Recognizing a charged helix-turn-helix surface with an antibody Fv

A surface rich in charged side chains and exposed backbone is comfortable in water. A binder must compensate the polar groups it buries, and find much of its nonpolar contact on the stems of long side chains. Such a site is the subject here, on a helix-turn-helix domain-containing protein from the Vibrio harveyi group. All structures and binding outcomes below are computed estimates, and none has been measured.

The target sequence is: MGVDTAIRMGMAKEKLSSSDMAGRCGVVRSTVSRWVNGKTTPSQEQQKEMAEIFRVKYNSFGGVSIRKSKPTYLD

The starting antibody is: VH: EVQLLESGGGLVQPGGSLRLSCAASGFTVSKYAMTWVRQAPGKGLEWVSSIKRGSGRTYYADSVKGRFTISRDNSKNTLYLQMNSLRAEDTAVYYCAKANTESYADLALGLWGRGTLVTVSS VL: DIQMTQSPSSLSASVGDRVTITCRASQSVKSYLNWYQQKPGKAPKLLIYAASSLQSGVPSRFSGSGSGTDFTLTISSLQPEDFATYYCQQDLIIQSTFGQGTKLEIK

This is the structural model for those sequences.
């Protein structure tokens, strides 16, 4: 369950409210609520966007631990 | 040379329609968030619409929502703004602008076109 | 809506002067604040992004500072080509907003 925790930690680090996050990602606030509570998972593109907002590498976003790998065939 | 060139402006009556084009050269439009910003004569800048890179999700100012449609044609490397139900208050120079970087999160407007004038008048 | 208010609306200055222009947001925009320069008949040009980062190709006499709600653009030694209108813009959210502009005129 790394993605919801990564979102909560990133929002806290960047001091972004749920409203800020919704406005920045272009979604309604309830979508952010469902993400942070693990009810739904953001798309791969949305996770890449959030990783950039939180200033973390995408590979470490949503992971249980830090996973560093060279791109192979999926990115 | 990296540049943007708007076209399609002109004089149109209230209630009319117009499609603006923004031809991009020197970069791939779909790799950047793209934005329309307008400026009424003698006034400041107003954000109109954006399209995100990748999935191409679109966003609109409340003043134009339901009337304007942003789109891009990746085969022509061109951004569009379809403007319907035009009103006098839509009279402005319309600029297209490119996000400063390819970042999914970047909304700063690093490259602007010259603008195209839209006049909505009886 | 996040409203952006610039001060002053206009100002006159001489070549060589130190100039400051301020921008206030109606709520915190963190560091999501950009500055643009616009000369008459021309498109805006990005000067500063992320409150304090200088855009490539912009002279180092331009600098930005601030976070939260209060931001400043500084020109350390005004040059003849700097007479223009300056706009701040928040881009914390996609529905971004610009300040009303500050016109910088030659004295």
């Amino acid at each position: 369950m790394g993605v919801d925790t990564a979102i909560r930690m990133g929002m806290a680090k960047e001091k972004l409210s749920s409203s800020d996050m919704a406005g920045r990602c272009g979604v309604v606030r309830s979508t952010v609520s469902r993400w942070v509570n693990g009810k739904t998972t953001p798309s791969q593109e949305q996770q890449k966007e959030m990783a950039e907002i939180f200033r973390v590498k995408y590979n470490s976003f949503g992971g249980v631990s830090i996973r560093k790998s060279k791109p192979t065939y999926l990115d | 040379e990296v540049q943007l060139l708007e076209s399609g402006g002109g004089l149109v009556q209230p209630g009319g329609s117009l499609r603006l084009s923004c031809a991009a050269s020197g970069f791939t439009v779909s790799k950047y968030a793209m934005t329309w910003v307008r400026q009424a004569p003698g006034k400041g800048l107003e954000w109109v619409s954006s399209i995100k890179r990748g999935s191409g999700r679109t966003y609109y100012a409340d003043s134009v929502k339901g009337r304007f449609t942003i789109s891009r044609d990746n085969s022509k490397n061109t951004l569009y703004l379809q403007m319907n139900s035009l009103r006098a208050e839509d009279t402005a120079v319309y600029y297209c602008a490119k996000a400063n970087t390819e970042s999914y999160a970047d909304l700063a407007l690093g490259l602007w076109g010259r603008g195209t004038l839209v006049t909505v008048s009886s | 809506d996040i409203q952006m208010t610039q001060s002053p609306s206009s100002l006159s200055a001489s070549v060589g002067d130190r100039v400051t222009i301020t921008c206030r947001a109606s709520q915190s925009v963190k560091s999501y604040l950009n500055w643009y320069q616009q000369k008459p008949g021309k498109a805006p040009k990005l000067l500063i992004y992320a409150a304090s980062s200088l855009q490539s190709g912009v002279p180092s006499r331009f600098s930005g500072s601030g976070s939260g709600t209060d931001f400043t653009l500084t020109i350390s030694s005004l040059q003849p080509e700097d007479f223009a209108t300056y706009y701040c813009q928040q881009d914390l959210i996609i529905q971004s907003t610009f300040g009303q502009g500050t016109k910088l005129e030659i004295k």

Numbering runs sequentially along each chain, without an antibody scheme. Antibody residues are marked VH or VL, and unmarked numbered residues belong to the target. At the start, VL meets the stretch from Leu16 to Arg24. VH spans Arg24 to Gly26, where a helix ends in a loop, and an acidic helical face bearing Glu45, Glu49 and Glu52. Each variant is made from and compared with the baseline, the best design so far.

The first variant combines VH Gly54→Ile with VL Tyr32→Phe. The glycine grazes Glu45, and the tyrosine lies against Arg24. The pair ranks far lower and yields no reliable model of the complex. Crowding in CDR-H2 or loss of the tyrosine hydroxyl could be responsible, but the effects cannot be separated.

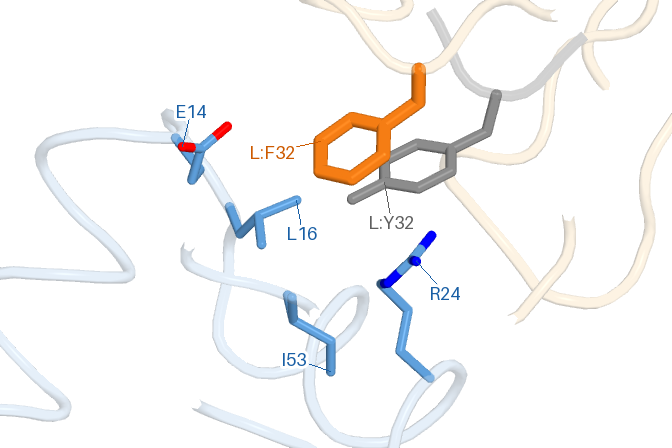
VL Tyr32→Phe is shown near Leu16 and Arg24, with the old side chain gray, the new one orange and target residues blue. The close-ups each come from a single predicted structure, whose polar contacts are dashed; the text counts only contacts that most of the models share.

VH Tyr59→Thr replaces a CDR-H2 ring that rests on Gly26. It comes out far behind in the prediction, with no dependable binding position. A short, branched side chain probably cannot reach the backbone that glycine leaves exposed.

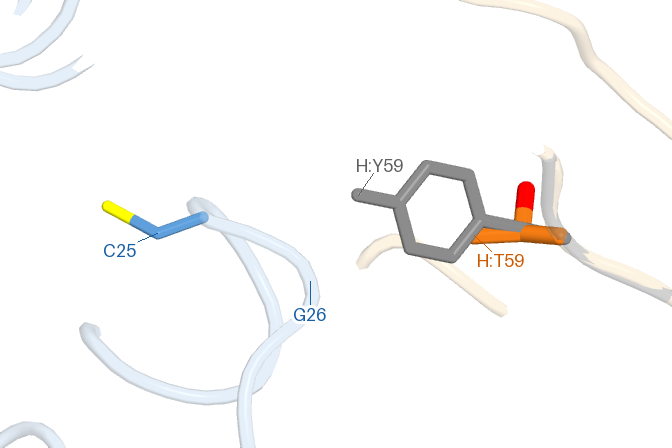
VH Tyr59→Thr is laid onto the baseline pose beside Cys25 and Gly26.

VH Tyr59→Gln exchanges the same ring over Gly26 for a flexible amide. This is predicted to be harmless but no real gain, so tyrosine stays. Glutamine covers Gly26 and hydrogen-bonds to its backbone. Elsewhere, VH Lys52 gains packing against Glu49, and VH Ala105 loses its backbone bond to Glu52. Reach seems to matter more here than aromaticity.

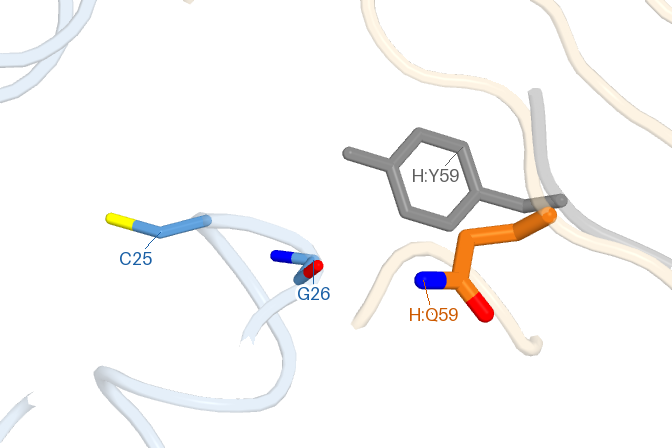
VH Tyr59→Gln is shown with Cys25 and Gly26.

VH Ser103→Pro comes together with VL Leu92→Glu. The serine hydrogen-bonds to Glu52, while the leucine leans on Asp20 and bonds to Arg24 through its own backbone. The variant ranks far lower and cannot be placed with confidence. Proline removes a hydroxyl and constrains CDR-H3, and glutamate brings like charge toward Asp20, so either could contribute.

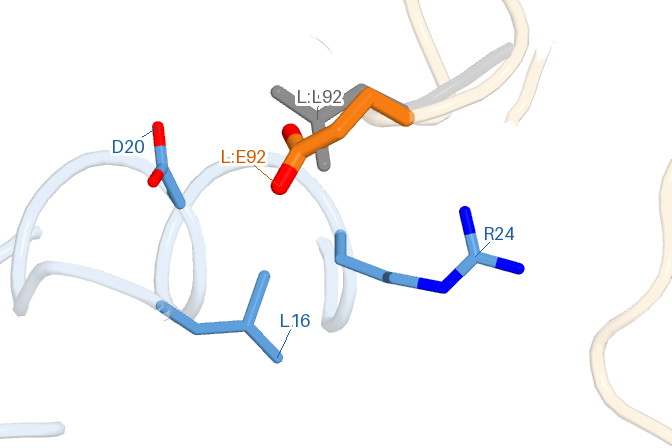
VL Leu92→Glu is laid onto the baseline pose near Leu16, Asp20 and Arg24.

Next, VH Lys52→Tyr accompanies VH Ala105→Ser. The lysine forms a salt bridge with Glu49 and bonds to the Cys25 backbone. The alanine touches Glu52, and its backbone bonds to Arg24 and Glu52. These replacements are expected to hurt greatly, and no convincing complex emerges. Losing a positive charge beside the acidic helix is a plausible cause, though serine may share the blame.

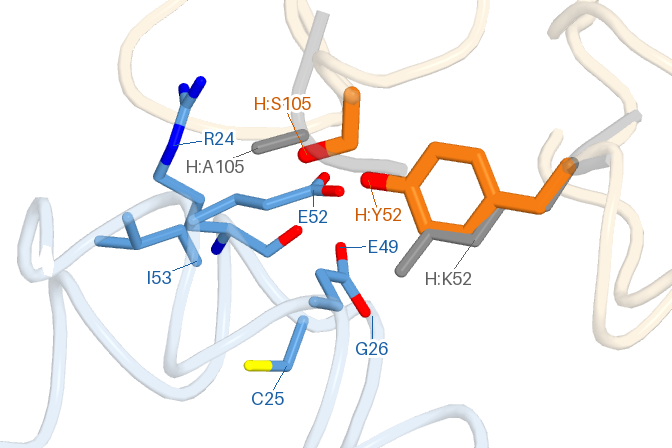
VH Lys52→Tyr and VH Ala105→Ser are laid onto the baseline pose around Arg24, Cys25, Glu49 and Glu52.

Another variant joins VH Ser55→Gly to VL Ile93→Leu. The serine bonds to Glu45 through both backbone and hydroxyl, and the isoleucine sits against Gly23. The modelled interface improves, and this becomes the baseline. Glycine keeps only the backbone bond and leucine still covers Gly23, so the contacts do not explain the gain.

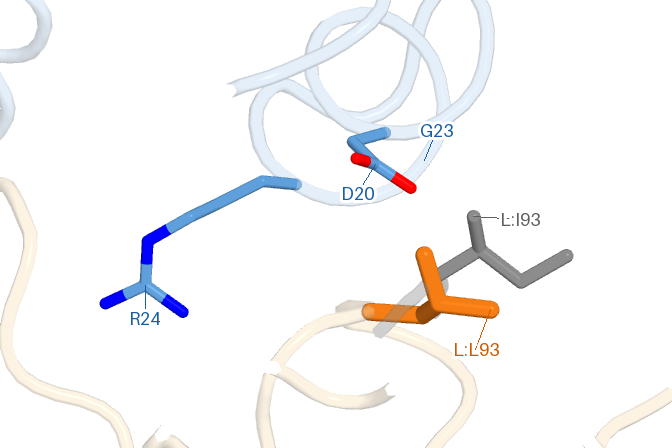
VL Ile93→Leu is shown near Asp20, Gly23 and Arg24.

VL Leu93→Ile then reverses only the replacement over Gly23. It ranks lower, and leucine is kept. Isoleucine touches the same residue, but this comparison isolates a preference for leucine. Branching farther from the backbone may fit CDR-L3 more comfortably against the helix.

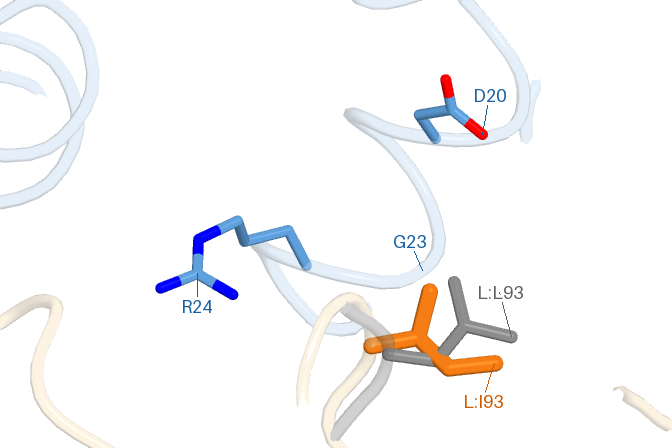
VL Leu93→Ile is shown beside Asp20, Gly23 and Arg24.

The same VL Leu93→Ile reversal at Gly23 is now paired with VL Gln55→Glu, at a CDR-L2 position without steady target contact. The pair falls far behind in the prediction, and its placement is uncertain. Since the reversal alone costs less, glutamate appears to add harm, perhaps through its charge.

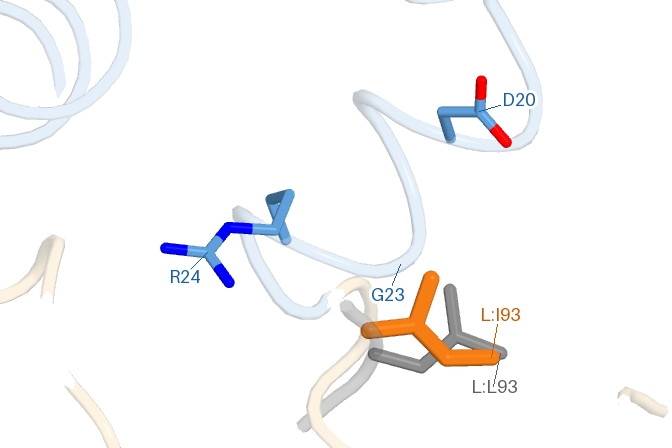
VL Leu93→Ile, from the paired variant, is shown with Asp20, Gly23 and Arg24.

VH Lys52→Arg and VH Gly54→Ser both alter CDR-H2. In this baseline the lysine pairs with Glu49 and bonds to the backbones of Arg24 and Cys25, while the glycine skims Glu45. The modelled interface deteriorates sharply. Arginine keeps the salt bridge and the Arg24 bond but misses Cys25. Serine only brushes Glu45 and Lys48, and VH Tyr104 loses its packing on Glu45. Preserving charge is apparently insufficient, and either larger side chain may disturb the fit.

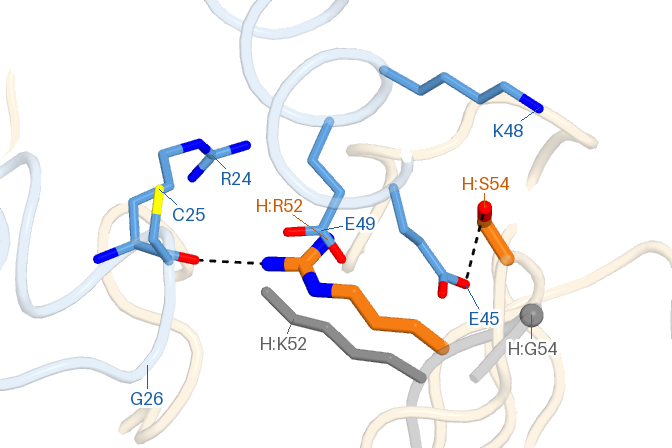
VH Lys52→Arg and VH Gly54→Ser are shown among Arg24, Cys25, Glu45, Lys48 and Glu49.

VH Gly55→Ser is combined with VH Asn100→Arg. The glycine backbone bonds to Glu45, whereas the asparagine, in CDR-H3, has no lasting target contact. This variant comes out ahead in the prediction, and both replacements enter the baseline. Serine restores the hydroxyl bond to Glu45. Arginine finds no steady partner, though it may complement the acidic helix from a distance. Neither can be credited alone.

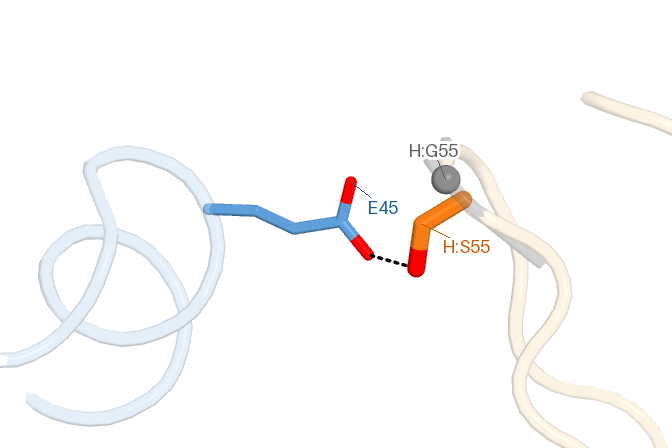
VH Gly55→Ser is shown next to Glu45.

VL Ile94→Tyr changes a residue that lies against Arg24 and shares a backbone-to-backbone hydrogen bond with Gly23. It is predicted to be very harmful. That bond survives, but the packing on Arg24 disappears, as does the backbone bond from VH Ala105 to Glu52. The ring probably cannot occupy the space that suits isoleucine.

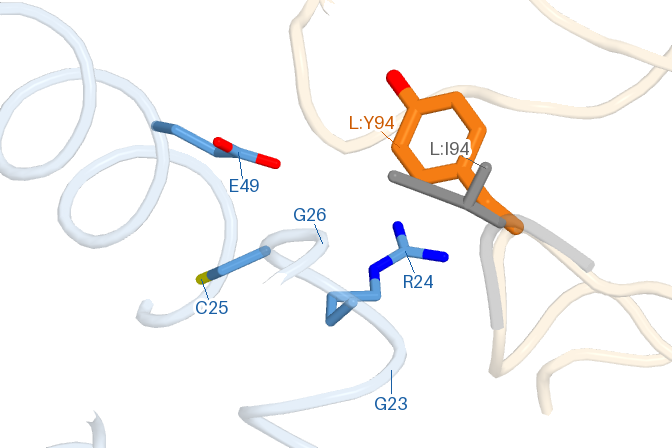
VL Ile94→Tyr is shown with Gly23 through Gly26 and Glu49.

VH Ala105→Thr enlarges a side chain now tucked against Glu52 and Ile53, on a backbone that bonds to Arg24 and Glu52. The variant ranks far lower. Threonine adds a hydroxyl bond to Glu52 and touches Glu49, but loses the Arg24 bond. The bonds from VH Lys52 to Cys25 and VH Ser103 to Glu52 also vanish. The added bulk seems to gain local contacts at the expense of the surrounding network.

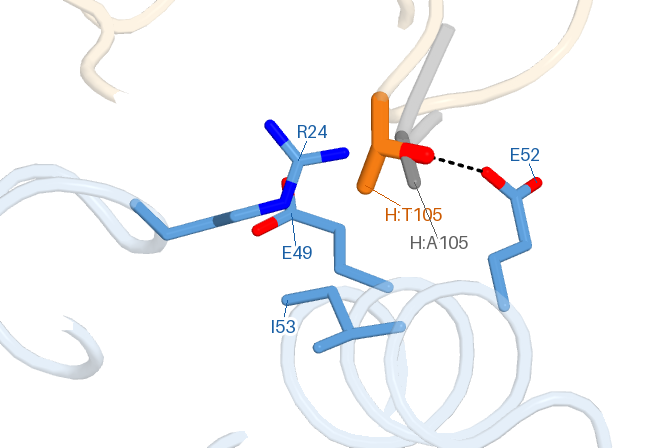
VH Ala105→Thr is shown among Arg24, Glu49, Glu52 and Ile53.

VH Tyr104→Ile replaces a ring spread across Glu45, Lys48, Glu49 and Glu52. It is expected to hurt. The backbone bond to Glu52 persists, but side-chain packing shrinks to Glu49. A broad ring likely covers the stems of these charged residues better.

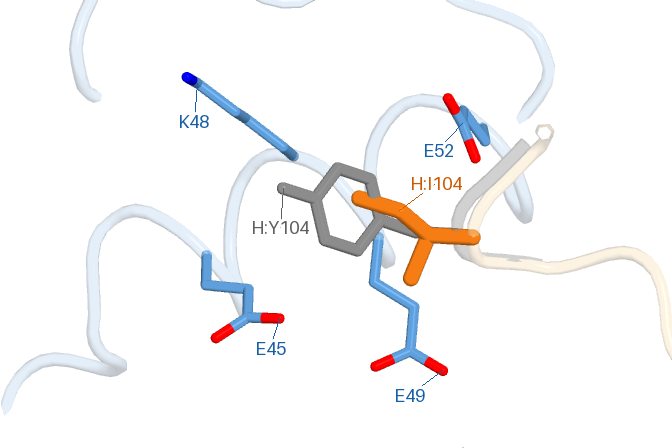
VH Tyr104→Ile is shown against Glu45, Lys48, Glu49 and Glu52.

VH Tyr104→Gln with VL Tyr32→Asp removes both that ring on the acidic helix and the ring on Arg24. The variant comes out far behind in the prediction, without a trustworthy arrangement of the partners. Smaller polar groups may be poor substitutes for aromatic packing, even though aspartate could in principle pair with arginine. The share of each replacement is unknown.

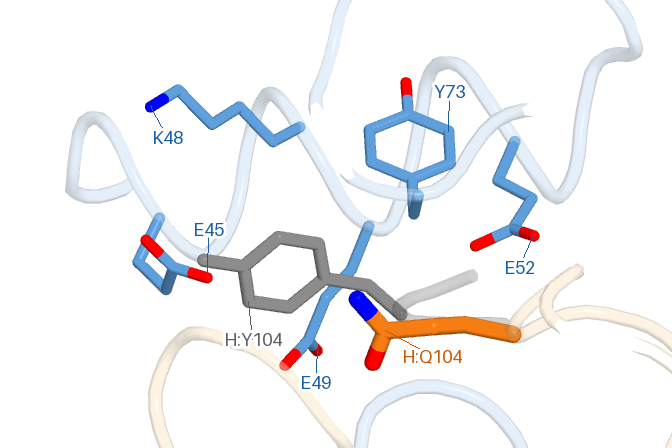
VH Tyr104→Gln is shown with Glu45, Lys48, Glu49, Glu52 and Tyr73.

VL Leu92→Glu is next made alone, at the leucine that touches Asp20 and bonds through its backbone to Arg24. It ranks far lower, leaving the binding geometry unresolved. Repulsion from Asp20 is the likely reason. This replacement could account for the earlier result with VH Ser103→Pro, although that does not clear the proline.

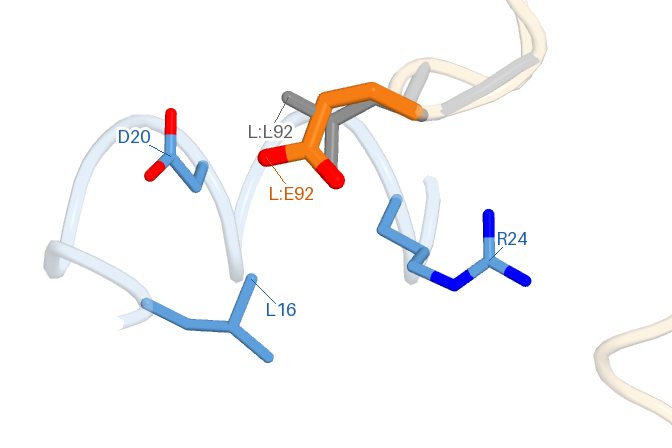
VL Leu92→Glu alone is laid onto the baseline pose beside Leu16, Asp20 and Arg24.

VH Ser55→Tyr and VL Leu92→Met change the hydroxyl partner of Glu45 and the leucine on Asp20. The modelled interface deteriorates greatly. Tyrosine trades the side-chain hydrogen bond for packing, while methionine keeps the contacts of leucine. VL Lys30 gives up its salt bridge with Asp20 and bonds to the Lys15 backbone, and VH Lys52 loses Cys25. Either replacement may shift the antibody enough to disturb these polar links.

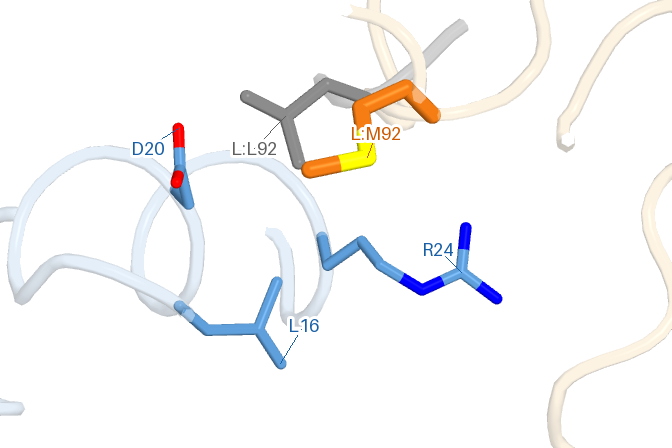
VL Leu92→Met is shown near Leu16, Asp20 and Arg24.

VH Ala33→Phe puts a ring at a CDR-H1 position that makes no steady contact with the target. It ranks higher and is carried forward. Phenylalanine makes no steady contact either, but VH Arg53 gains a salt bridge with Glu52, VH Tyr59 bonds to the Gly26 backbone, and VH Lys52 settles against Glu49. In exchange, VH Ser103 releases Glu52, and VH Tyr104 leaves Glu45 and Lys48. The ring probably acts indirectly, by repositioning neighbouring loops.

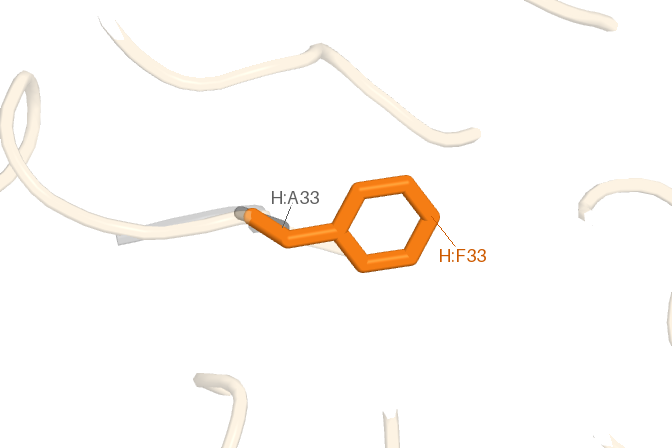
VH Ala33→Phe is shown with the old binder laid onto the new pose and no target residue close enough to draw.

This variant is the best overall. It differs from the start by VH Ala33→Phe, VH Asn100→Arg and VL Ile93→Leu, ranks far higher than the starting design, and has a confidently predicted interface.

Its sequence is: VH: EVQLLESGGGLVQPGGSLRLSCAASGFTVSKYFMTWVRQAPGKGLEWVSSIKRGSGRTYYADSVKGRFTISRDNSKNTLYLQMNSLRAEDTAVYYCAKARTESYADLALGLWGRGTLVTVSS VL: DIQMTQSPSSLSASVGDRVTITCRASQSVKSYLNWYQQKPGKAPKLLIYAASSLQSGVPSRFSGSGSGTDFTLTISSLQPEDFATYYCQQDLLIQSTFGQGTKLEIK

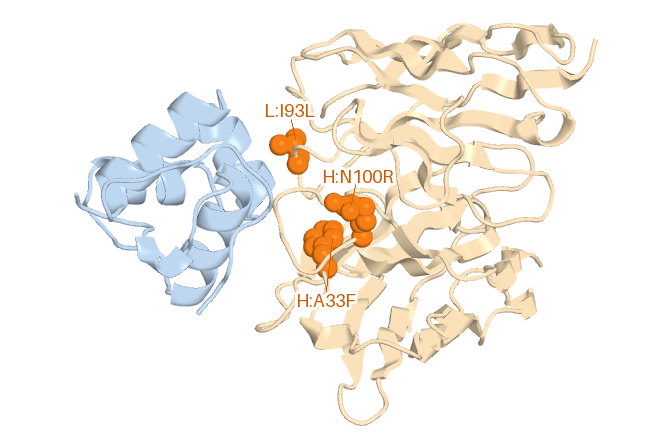
The whole final complex shows the target in pale blue, the binder in pale orange and side chains that differ from the start as orange spheres.

The predictions favor a binder that surrounds Gly23 and Arg24 with backbone hydrogen bonds and well-fitted packing. The bonds come from VL Asp91, VL Leu92, VL Ile94, VH Tyr104 and VH Ala105. VL Leu93 covers Gly23, while VL Tyr32, VL Ile94 and VH Leu107 enclose Arg24. Gly26 calls for a side chain with reach, either tyrosine or glutamine, at VH position 59.

For the target's acidic groups, the predictions favor precisely placed partners: VH Lys52 for Glu49, VH Arg53 for Glu52, VL Lys30 for Asp20, and a small residue such as VH Ser55 for Glu45. They also favor a broad ring at VH position 104, a small alanine at VH position 105, and phenylalanine away from the contact surface at VH position 33. They disfavor negative charge at VL position 92, a bulky ring at VL position 94, and the branching next to the backbone tried at VH positions 59, 104 and 105 and VL position 93.